# Side-chain changes in an antibody Fv modelled against a Deinococcus cavernae DUF7352 protein

Target, the DUF7352 domain-containing protein (possibly a single domain of it): MPHILTEHPLNLDEPTQLRLPSGARVVNITVQHKNGAQTPILVVRSDRQERRSSVPRTFILVTPGQDVPEAAKYLGLLSAPWLHRHVLEVM

Starting Fv: VH: EVQLLESGGGLVQPGGSLRLSCAASGFTFGDYAMNWVRQAPGKGLEWVSSISSQSDTTYYADSLKGRFTISRDNSKNTLYLQMNSLRAEDTAVYYCARKANFGFDIWGQGTLVTVSS VL: QSVLTQPPSASGTPGQRVTISCTGTSSLAEDMDFVSWYQQLPGTAPKLLIYGVKFRPSGVPNRFSGSKSGTSASLAISGLRSEDFADYYCGTYDSSKNKNVFGGGTRLEIK

Computed backbone of the complex, before any changes:
Amino acid sequence: MPHILTEHPLNLDEPTQLRLPSGARVVNITVQHKNGAQTPILVVRSDRQERRSSVPRTFILVTPGQDVPEAAKYLGLLSAPWLHRHVLEVM
Amino acid sequence: EVQLLESGGGLVQPGGSLRLSCAASGFTFGDYAMNWVRQAPGKGLEWVSSISSQSDTTYYADSLKGRFTISRDNSKNTLYLQMNSLRAEDTAVYYCARKANFGFDIWGQGTLVTVSS
Amino acid sequence: QSVLTQPPSASGTPGQRVTISCTGTSSLAEDMDFVSWYQQLPGTAPKLLIYGVKFRPSGVPNRFSGSKSGTSASLAISGLRSEDFADYYCGTYDSSKNKNVFGGGTRLEIK
Repeated sequence: MPHILTEHPLNLDEPTQLRLPSGARVVNITVQHKNGAQTPILVVRSDRQERRSSVPRTFILVTPGQDVPEAAKYLGLLSAPWLHRHVLEVM
Repeated sequence: EVQLLESGGGLVQPGGSLRLSCAASGFTFGDYAMNWVRQAPGKGLEWVSSISSQSDTTYYADSLKGRFTISRDNSKNTLYLQMNSLRAEDTAVYYCARKANFGFDIWGQGTLVTVSS
Repeated sequence: QSVLTQPPSASGTPGQRVTISCTGTSSLAEDMDFVSWYQQLPGTAPKLLIYGVKFRPSGVPNRFSGSKSGTSASLAISGLRSEDFADYYCGTYDSSKNKNVFGGGTRLEIK
């Protein structure tokens, strides 16, 4: 089954809800540097043929000391010159 | 301990101006979007304005019609609201509020602005 | 008019359970997944009770709970106490307009 990578901007200060194919997997978090701006990016691997469903998935960026939901999954740290945020998926 | 403390409220005539300040302590101020929320006497909460954690983006309630300006100085841990062309309907308690993704998790005590002849 | 609709009042007796609704317009359907609830005691600033529909901040008693069905969110208060007399507001982020919004508030009266 062929797979595809897709890139999705994340909100810095607000939750991001993405509609992703069923079974989509977060494979990376990164920062896109374009035109002097730094944009948090979620990289998702999905099955190209999984078009029959689109499920909502919620992501947040936090710093140490912020409350996080008990059902959150840690995805990693974004660290760039002007950006330092931990990325979580809220289940 | 995390605190927000508003100041600068008072009595002002219609058409006048005021600048509100909100002093933040106990947290890394530059990590959070900051907001002003107001409440007219006996009425509900009304969101006024927000400024992003990086100070690069501002939003305002439509009812303000460009009369208010939100700003922040992260080196001083301070949020500001410049209010111009004040009207009687701007009479309210003005709260400073910290946004933590889903909601306003920290609020100040508020400062009263009264616009009256 | 607010895009979040709450009943203006609710009432109950001590020990009972009460629910307060918050209904968004269709444009807010997905934003209702981010609803927060605030308690405002007389003469005080609002306090966050519930965020992200159902999560409680540290220090909020578990008799407060939240849920959502469709475009309608609910705050439930079980084991009502006299200190629960307050105004309750829902709020969310209207992502299509980049604005925070509040419901009109519900005054809870304890009999």

The target site combined loop residues (Leu12 to Pro15, Thr63, Gln66 to Pro69) with strand residues (Gln17, Thr58, Ile60 to Val62, Arg85, Val90). The heavy chain reached from Leu12 and the acidic pair Asp13 and Glu14 to Arg85 and Ile60, while the light chain lay near Gln17 and Pro69. Antibody residues are labelled heavy or light and numbered sequentially along each chain.

All structures and effects on binding were computed, and none was measured. Each variant was compared with the working design, the best obtained up to that point.

## Aspartate in place of heavy Ala33

Aspartate in place of heavy Ala33, in CDR-H1, was predicted to bind far worse and was dropped. The alanine had rested against target Asp13, and the variant could not be placed reliably on the target. Crowding one carboxylate against another probably caused repulsion.

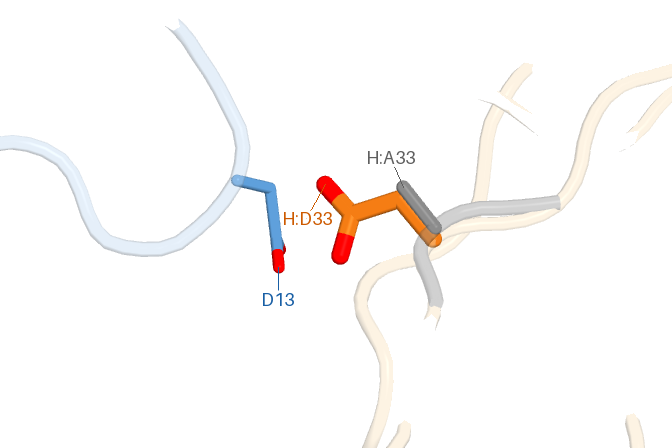
Aspartate in place of heavy Ala33, overlaid on the earlier design's pose beside target Asp13, with the old side chain gray, the new one orange and the target blue. Throughout, dashed lines are the polar contacts of just the one model drawn; the discussion ignores those that don't recur across predictions.

## Leucine in place of heavy Phe102, serine in place of light Asp33, methionine in place of light Phe34

These changes in CDR-H3 and CDR-L1 together ranked about level with the working design and were not kept. Heavy Leu102 still met target Pro15 and Ile60 but no longer Thr58 or Val90. Light Ser33 lost the hydrogen bond to target Gln17, and light Met34 touched Pro15 and Thr58 but not Gln17. New contacts, including a bond from the light Glu30 backbone to Gln17, may have compensated.

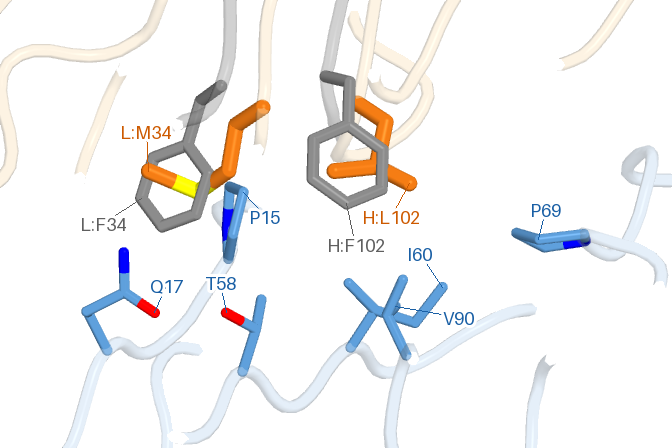
Leucine in place of heavy Phe102 and methionine in place of light Phe34, with target Pro15, Gln17, Thr58, Ile60 and Val90.

## Glutamine in place of light Lys99

Glutamine in place of light Lys99, in CDR-L3, left predicted binding essentially unchanged and was set aside. Neither side chain had a lasting contact with the target, so the lost charge apparently mattered little.

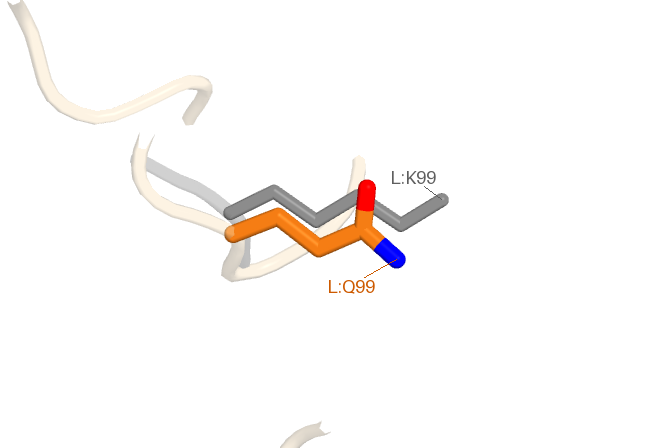
Glutamine in place of light Lys99, with no target residue near enough to be drawn.

## Lysine in place of heavy Ser52

Lysine in place of heavy Ser52, in CDR-H2, was predicted to boost binding and entered the working design. Serine had only grazed target Asp13, and lysine lightly brushed Asp13 and Glu14. A positive charge beside this acidic pair plausibly helped even without close contact. Heavy Asp31 also settled against target Arg85, and heavy Tyr32 gained a hydrogen bond to target Thr63.

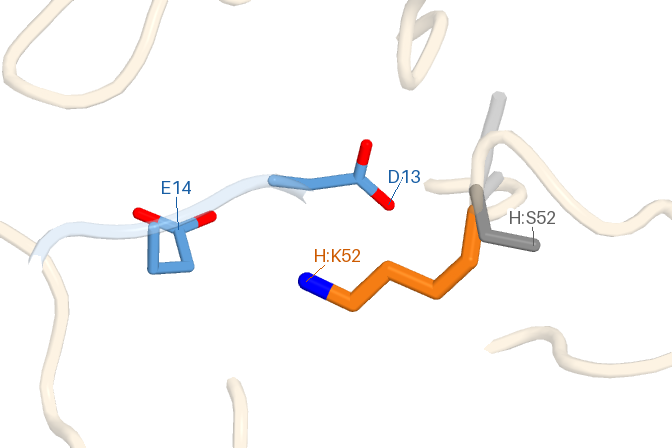
Lysine in place of heavy Ser52, with target Asp13 and Glu14.

## Tyrosine in place of light Phe55

Tyrosine in place of light Phe55, in CDR-L2, was computed to be neutral, and phenylalanine stayed. Either ring lay against target Pro69 and Val90, and the added hydroxyl made no new bond.

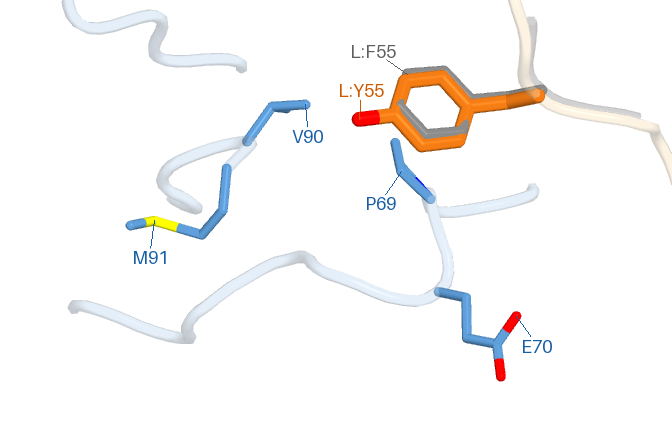
Tyrosine in place of light Phe55, with target Pro69 and Val90.

## Tryptophan in place of heavy Asp31, asparagine in place of heavy Ala33, tyrosine in place of light Ser58

This combination in CDR-H1 and CDR-L2 gave a large predicted loss and was discarded. No dependable binding arrangement emerged. Tryptophan could not reproduce the salt bridge from heavy Asp31 to target Arg85, and asparagine added bulk where alanine had met target Asp13. Light Ser58 had merely skimmed target Asp67. The separate contributions were unresolved.

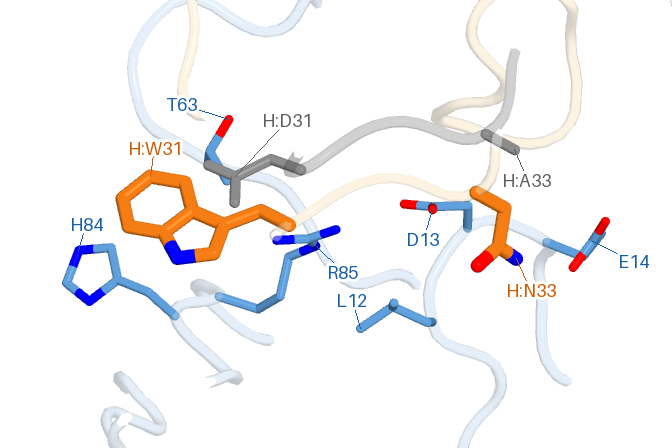
Tryptophan in place of heavy Asp31 and asparagine in place of heavy Ala33, with target Asp13, Thr63 and Arg85.

## Valine in place of heavy Asp31

Valine in place of heavy Asp31 ranked far lower and was not retained. Its backbone still hydrogen-bonded to target Arg85, but the salt bridge and the packing against Thr63 and Arg85 disappeared. Heavy Ser53 also lost its bonds to target Asp13, and heavy Phe102 left target Val90. The carboxylate therefore seemed to steady the interface beyond its own ion pair.

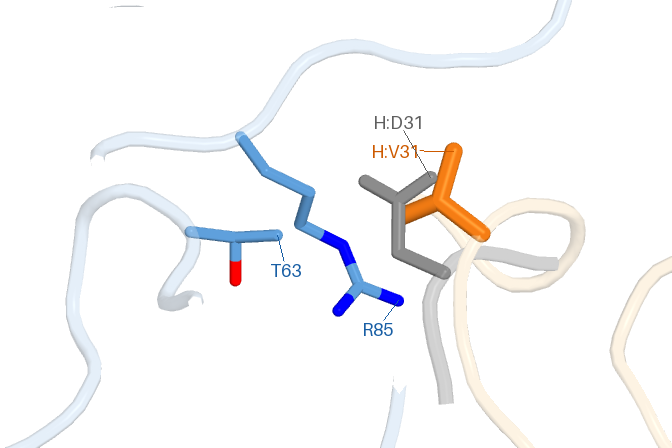
Valine in place of heavy Asp31, with target Thr63 and Arg85.

## Glutamate in place of heavy Asn101

Glutamate in place of heavy Asn101, in CDR-H3, was computed to be strongly unfavorable, so asparagine remained. Asparagine had nestled against target Pro15 and Ile60 and hydrogen-bonded to the Leu61 backbone, whereas the variant's position on the target was uncertain. A longer, charged side chain probably suited this partly nonpolar spot poorly, particularly with target Asp13 and Glu14 nearby.

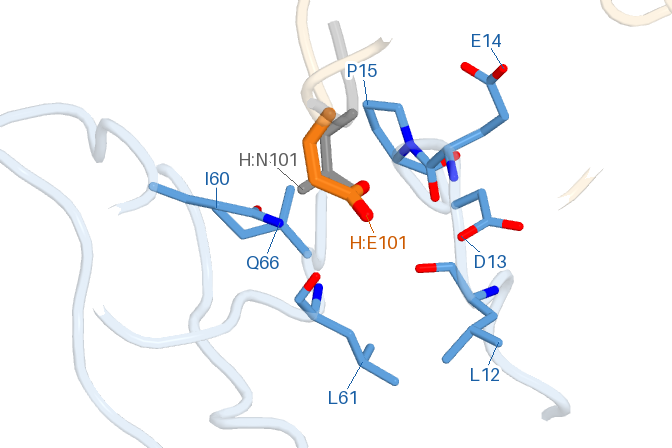
Glutamate in place of heavy Asn101, with target Asp13, Glu14, Pro15, Ile60 and Leu61.

## Serine in place of heavy Asp31, asparagine in place of heavy Ser53, aspartate in place of light Tyr51

Together these changes were predicted to diminish binding greatly and were rejected. The complex could not be modelled with confidence. Heavy position 31 again lost its charge, and the CDR-H2 serine bonded to target Asp13 was replaced. Light Tyr51, a framework residue, had touched target Pro69 and hydrogen-bonded to Asp67, which aspartate might repel. Any of these could have contributed.

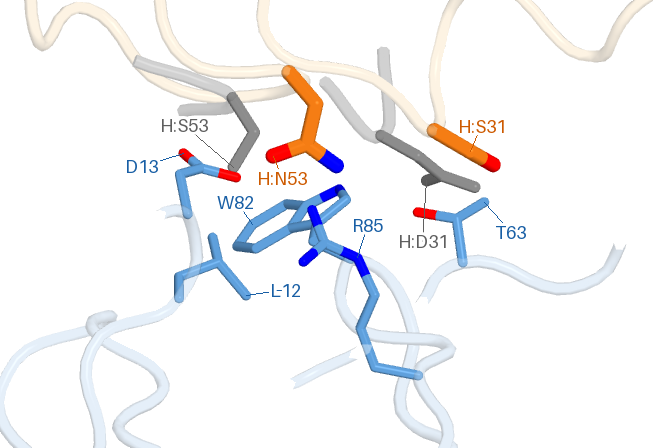
Serine in place of heavy Asp31 and asparagine in place of heavy Ser53, with target Asp13, Thr63 and Arg85.

## Histidine in place of light Tyr93

Histidine in place of light Tyr93, in CDR-L3, ranked about the same and was not adopted. The smaller ring preserved the contact with target Glu14, and heavy Phe102 picked up contact with target Thr58 without evident benefit.

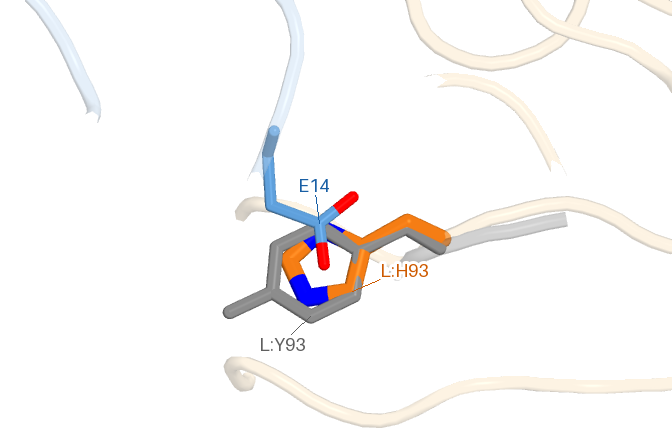
Histidine in place of light Tyr93, with target Glu14.

## Phenylalanine in place of heavy Asn101

Phenylalanine in place of heavy Asn101 was predicted to bind worse and was dropped. The ring met target Ile60 and Val62, but the Pro15 contact and the hydrogen bond to the Leu61 backbone were gone. Added hydrophobic surface apparently did not make up for that bond.

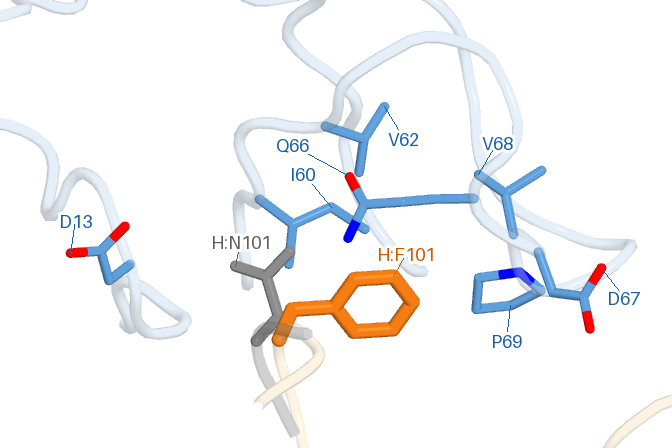
Phenylalanine in place of heavy Asn101, with target Ile60 and Val62.

## Isoleucine in place of heavy Gln54, isoleucine in place of light Ala29, tyrosine in place of light Phe55

This set produced a predicted gain and became part of the working design. Heavy Ile54, in CDR-H2, lay against target Leu12 as glutamine had, plausibly as a better hydrophobic match. Light position 29, in CDR-L1, had no persistent target contact before or after. Light Tyr55 kept target Pro69 and Val90 and had been neutral alone, but no single change could be credited.

Elsewhere, heavy Tyr32 moved its hydrogen bond from target Thr63 to Gln66, and heavy Lys99 drew against target Glu14. Heavy Asn101 lost contact with target Pro15.

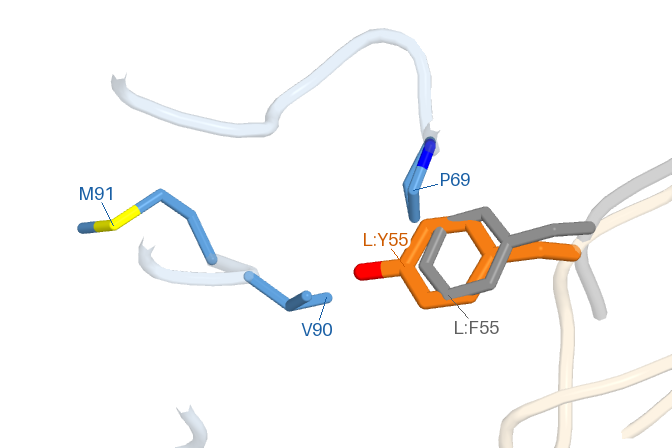
Tyrosine in place of light Phe55, with target Pro69, Val90 and Met91.

## Glutamate in place of heavy Tyr32, leucine in place of heavy Ile54, alanine in place of heavy Asn101

These changes, one in each heavy CDR, ranked lower and were not kept. Heavy Glu32 hydrogen-bonded to target Thr63 and Gln66, and heavy Leu54 reached beyond target Leu12 to Trp82 and Leu83. Heavy Ala101 still touched target Ile60 but could not bond to the Leu61 backbone, and heavy Asp31 lost its salt bridge to target Arg85. The lost polar interactions may have outweighed the new contacts.

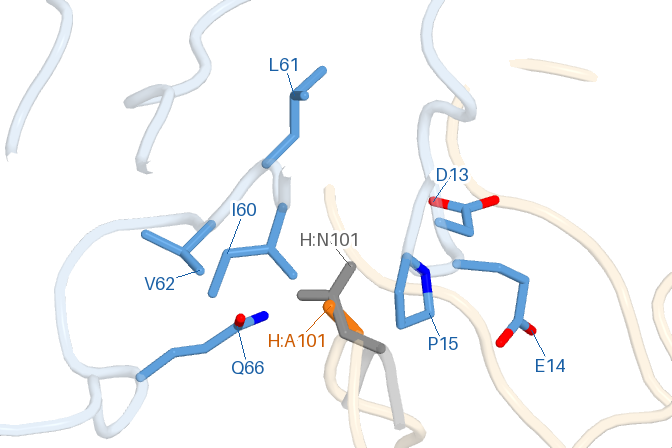
Alanine in place of heavy Asn101, with target Ile60, Leu61 and Val62.

## Threonine in place of heavy Tyr32, arginine in place of heavy Ser53, arginine in place of heavy Lys99

This variant was predicted to bind much worse and was discarded. Heavy Thr32 no longer reached target Gln66. Heavy Arg53 touched target Leu12 and bonded to the Trp82 backbone, but it put a positive charge beside Arg85, to which serine had hydrogen-bonded. Heavy Arg99, in CDR-H3, lacked the salt bridge that lysine had made with target Glu14. Repulsion and lost bonds were both plausible causes.

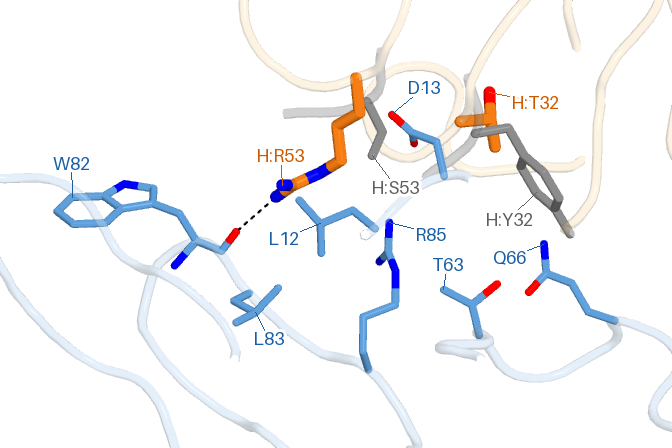
Arginine in place of heavy Ser53 and threonine in place of heavy Tyr32, with target Leu12, Asp13, Gln66, Trp82 and Arg85.

## Tyrosine in place of heavy Asn101

Tyrosine in place of heavy Asn101 was computed to be unfavorable, and asparagine stayed. The ring contacted target Ile60, Val62 and Gln66 but, like phenylalanine, gave up the bond to the Leu61 backbone. Heavy Tyr32 also lost its bond to Gln66. The hydroxyl apparently could not stand in for the short amide.

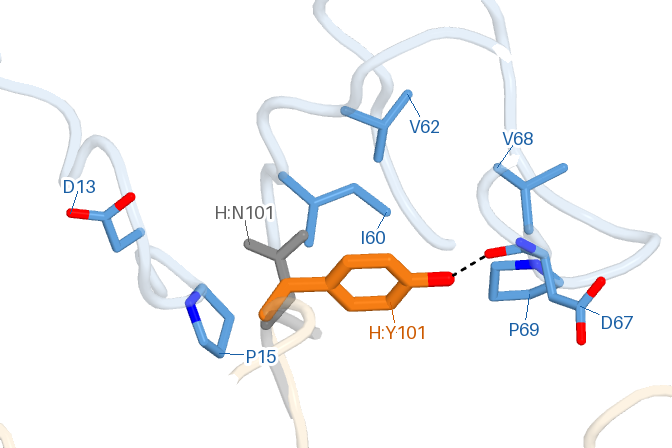
Tyrosine in place of heavy Asn101, with target Ile60 and Val62.

## Isoleucine in place of light Asp31

Isoleucine in place of light Asp31, in CDR-L1, made no appreciable predicted difference and was set aside. This residue bonded to target Gln17 through its own backbone, which probably explained the tolerance of a very different side chain.

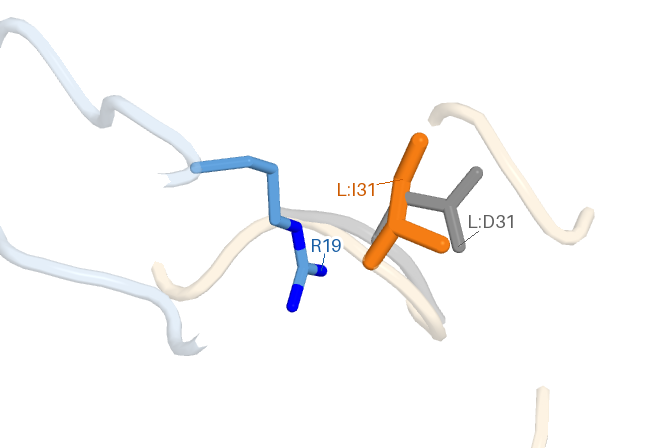
Isoleucine in place of light Asp31, with target Arg19.

## Glutamate in place of light Asp31, asparagine in place of light Tyr55, lysine in place of light Tyr93

These changes, spanning the light CDRs, were predicted to diminish binding and were not adopted. Light Glu31 preserved the backbone bond to target Gln17, while light Asn55 kept target Pro69 but lost Val90. Light Lys93 formed a salt bridge with target Glu14 as heavy Lys99 ceased to rest against it. Reduced nonpolar contact or competition for Glu14 might have been responsible.

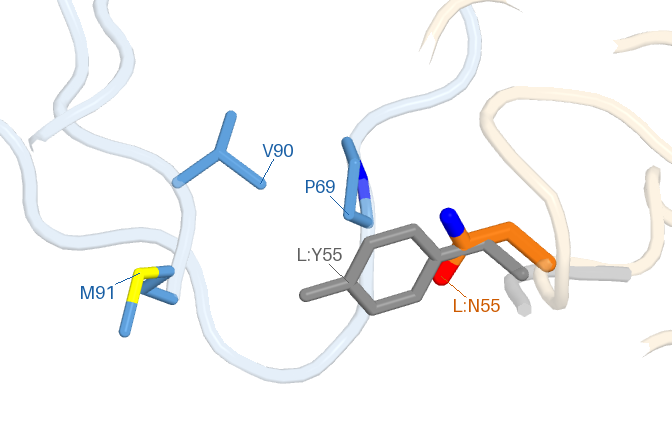
Asparagine in place of light Tyr55, with target Pro69 and Val90.

## The final design and the preferences of the site

Best design overall: VH: EVQLLESGGGLVQPGGSLRLSCAASGFTFGDYAMNWVRQAPGKGLEWVSSIKSISDTTYYADSLKGRFTISRDNSKNTLYLQMNSLRAEDTAVYYCARKANFGFDIWGQGTLVTVSS VL: QSVLTQPPSASGTPGQRVTISCTGTSSLIEDMDFVSWYQQLPGTAPKLLIYGVKYRPSGVPNRFSGSKSGTSASLAISGLRSEDFADYYCGTYDSSKNKNVFGGGTRLEIK

This design carried heavy Lys52 and Ile54 and light Ile29 and Tyr55, and it ranked far higher than the start. In its confidently modelled interface, heavy Lys52 lay against target Asp13 and joined heavy Lys99 in salt-bridging to Glu14.

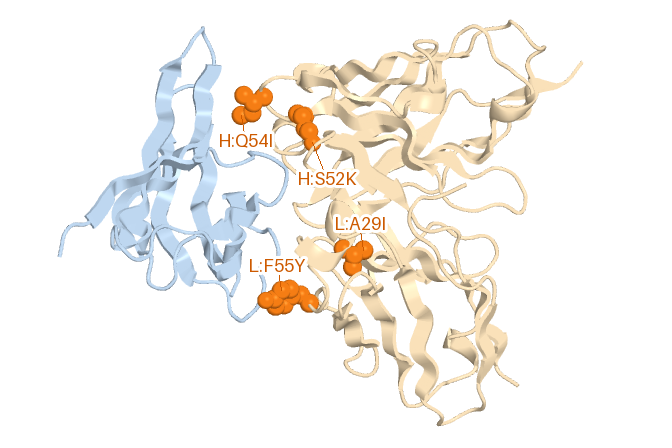
The final complex, with the target pale blue, the binder pale orange and the side chains that differ from the start as orange spheres.

The predictions favored charges matched to their local partners: aspartate at heavy 31 for target Arg85, and lysines at heavy 52 and 99 for the acidic loop. Beside target Asp13, they favored a small alanine at heavy 33 and a hydrogen-bonding serine at heavy 53, although heavy 53 and 99 were varied only in combinations. At heavy 101, asparagine bonded to the target Leu61 backbone outranked every replacement tried.

Nonpolar contacts in the best model came from heavy Ile54 at target Leu12, heavy Phe102 around target Pro15, Ile60 and Val90, and an aromatic ring at light 55 over target Pro69 and Val90. Light 31, 93 and 99 each tolerated a single change. The predictions argued against acidic residues at heavy 33 or 101, rings at heavy 101, removal of the heavy Asp31 charge and, less certainly, a positive charge next to target Arg85.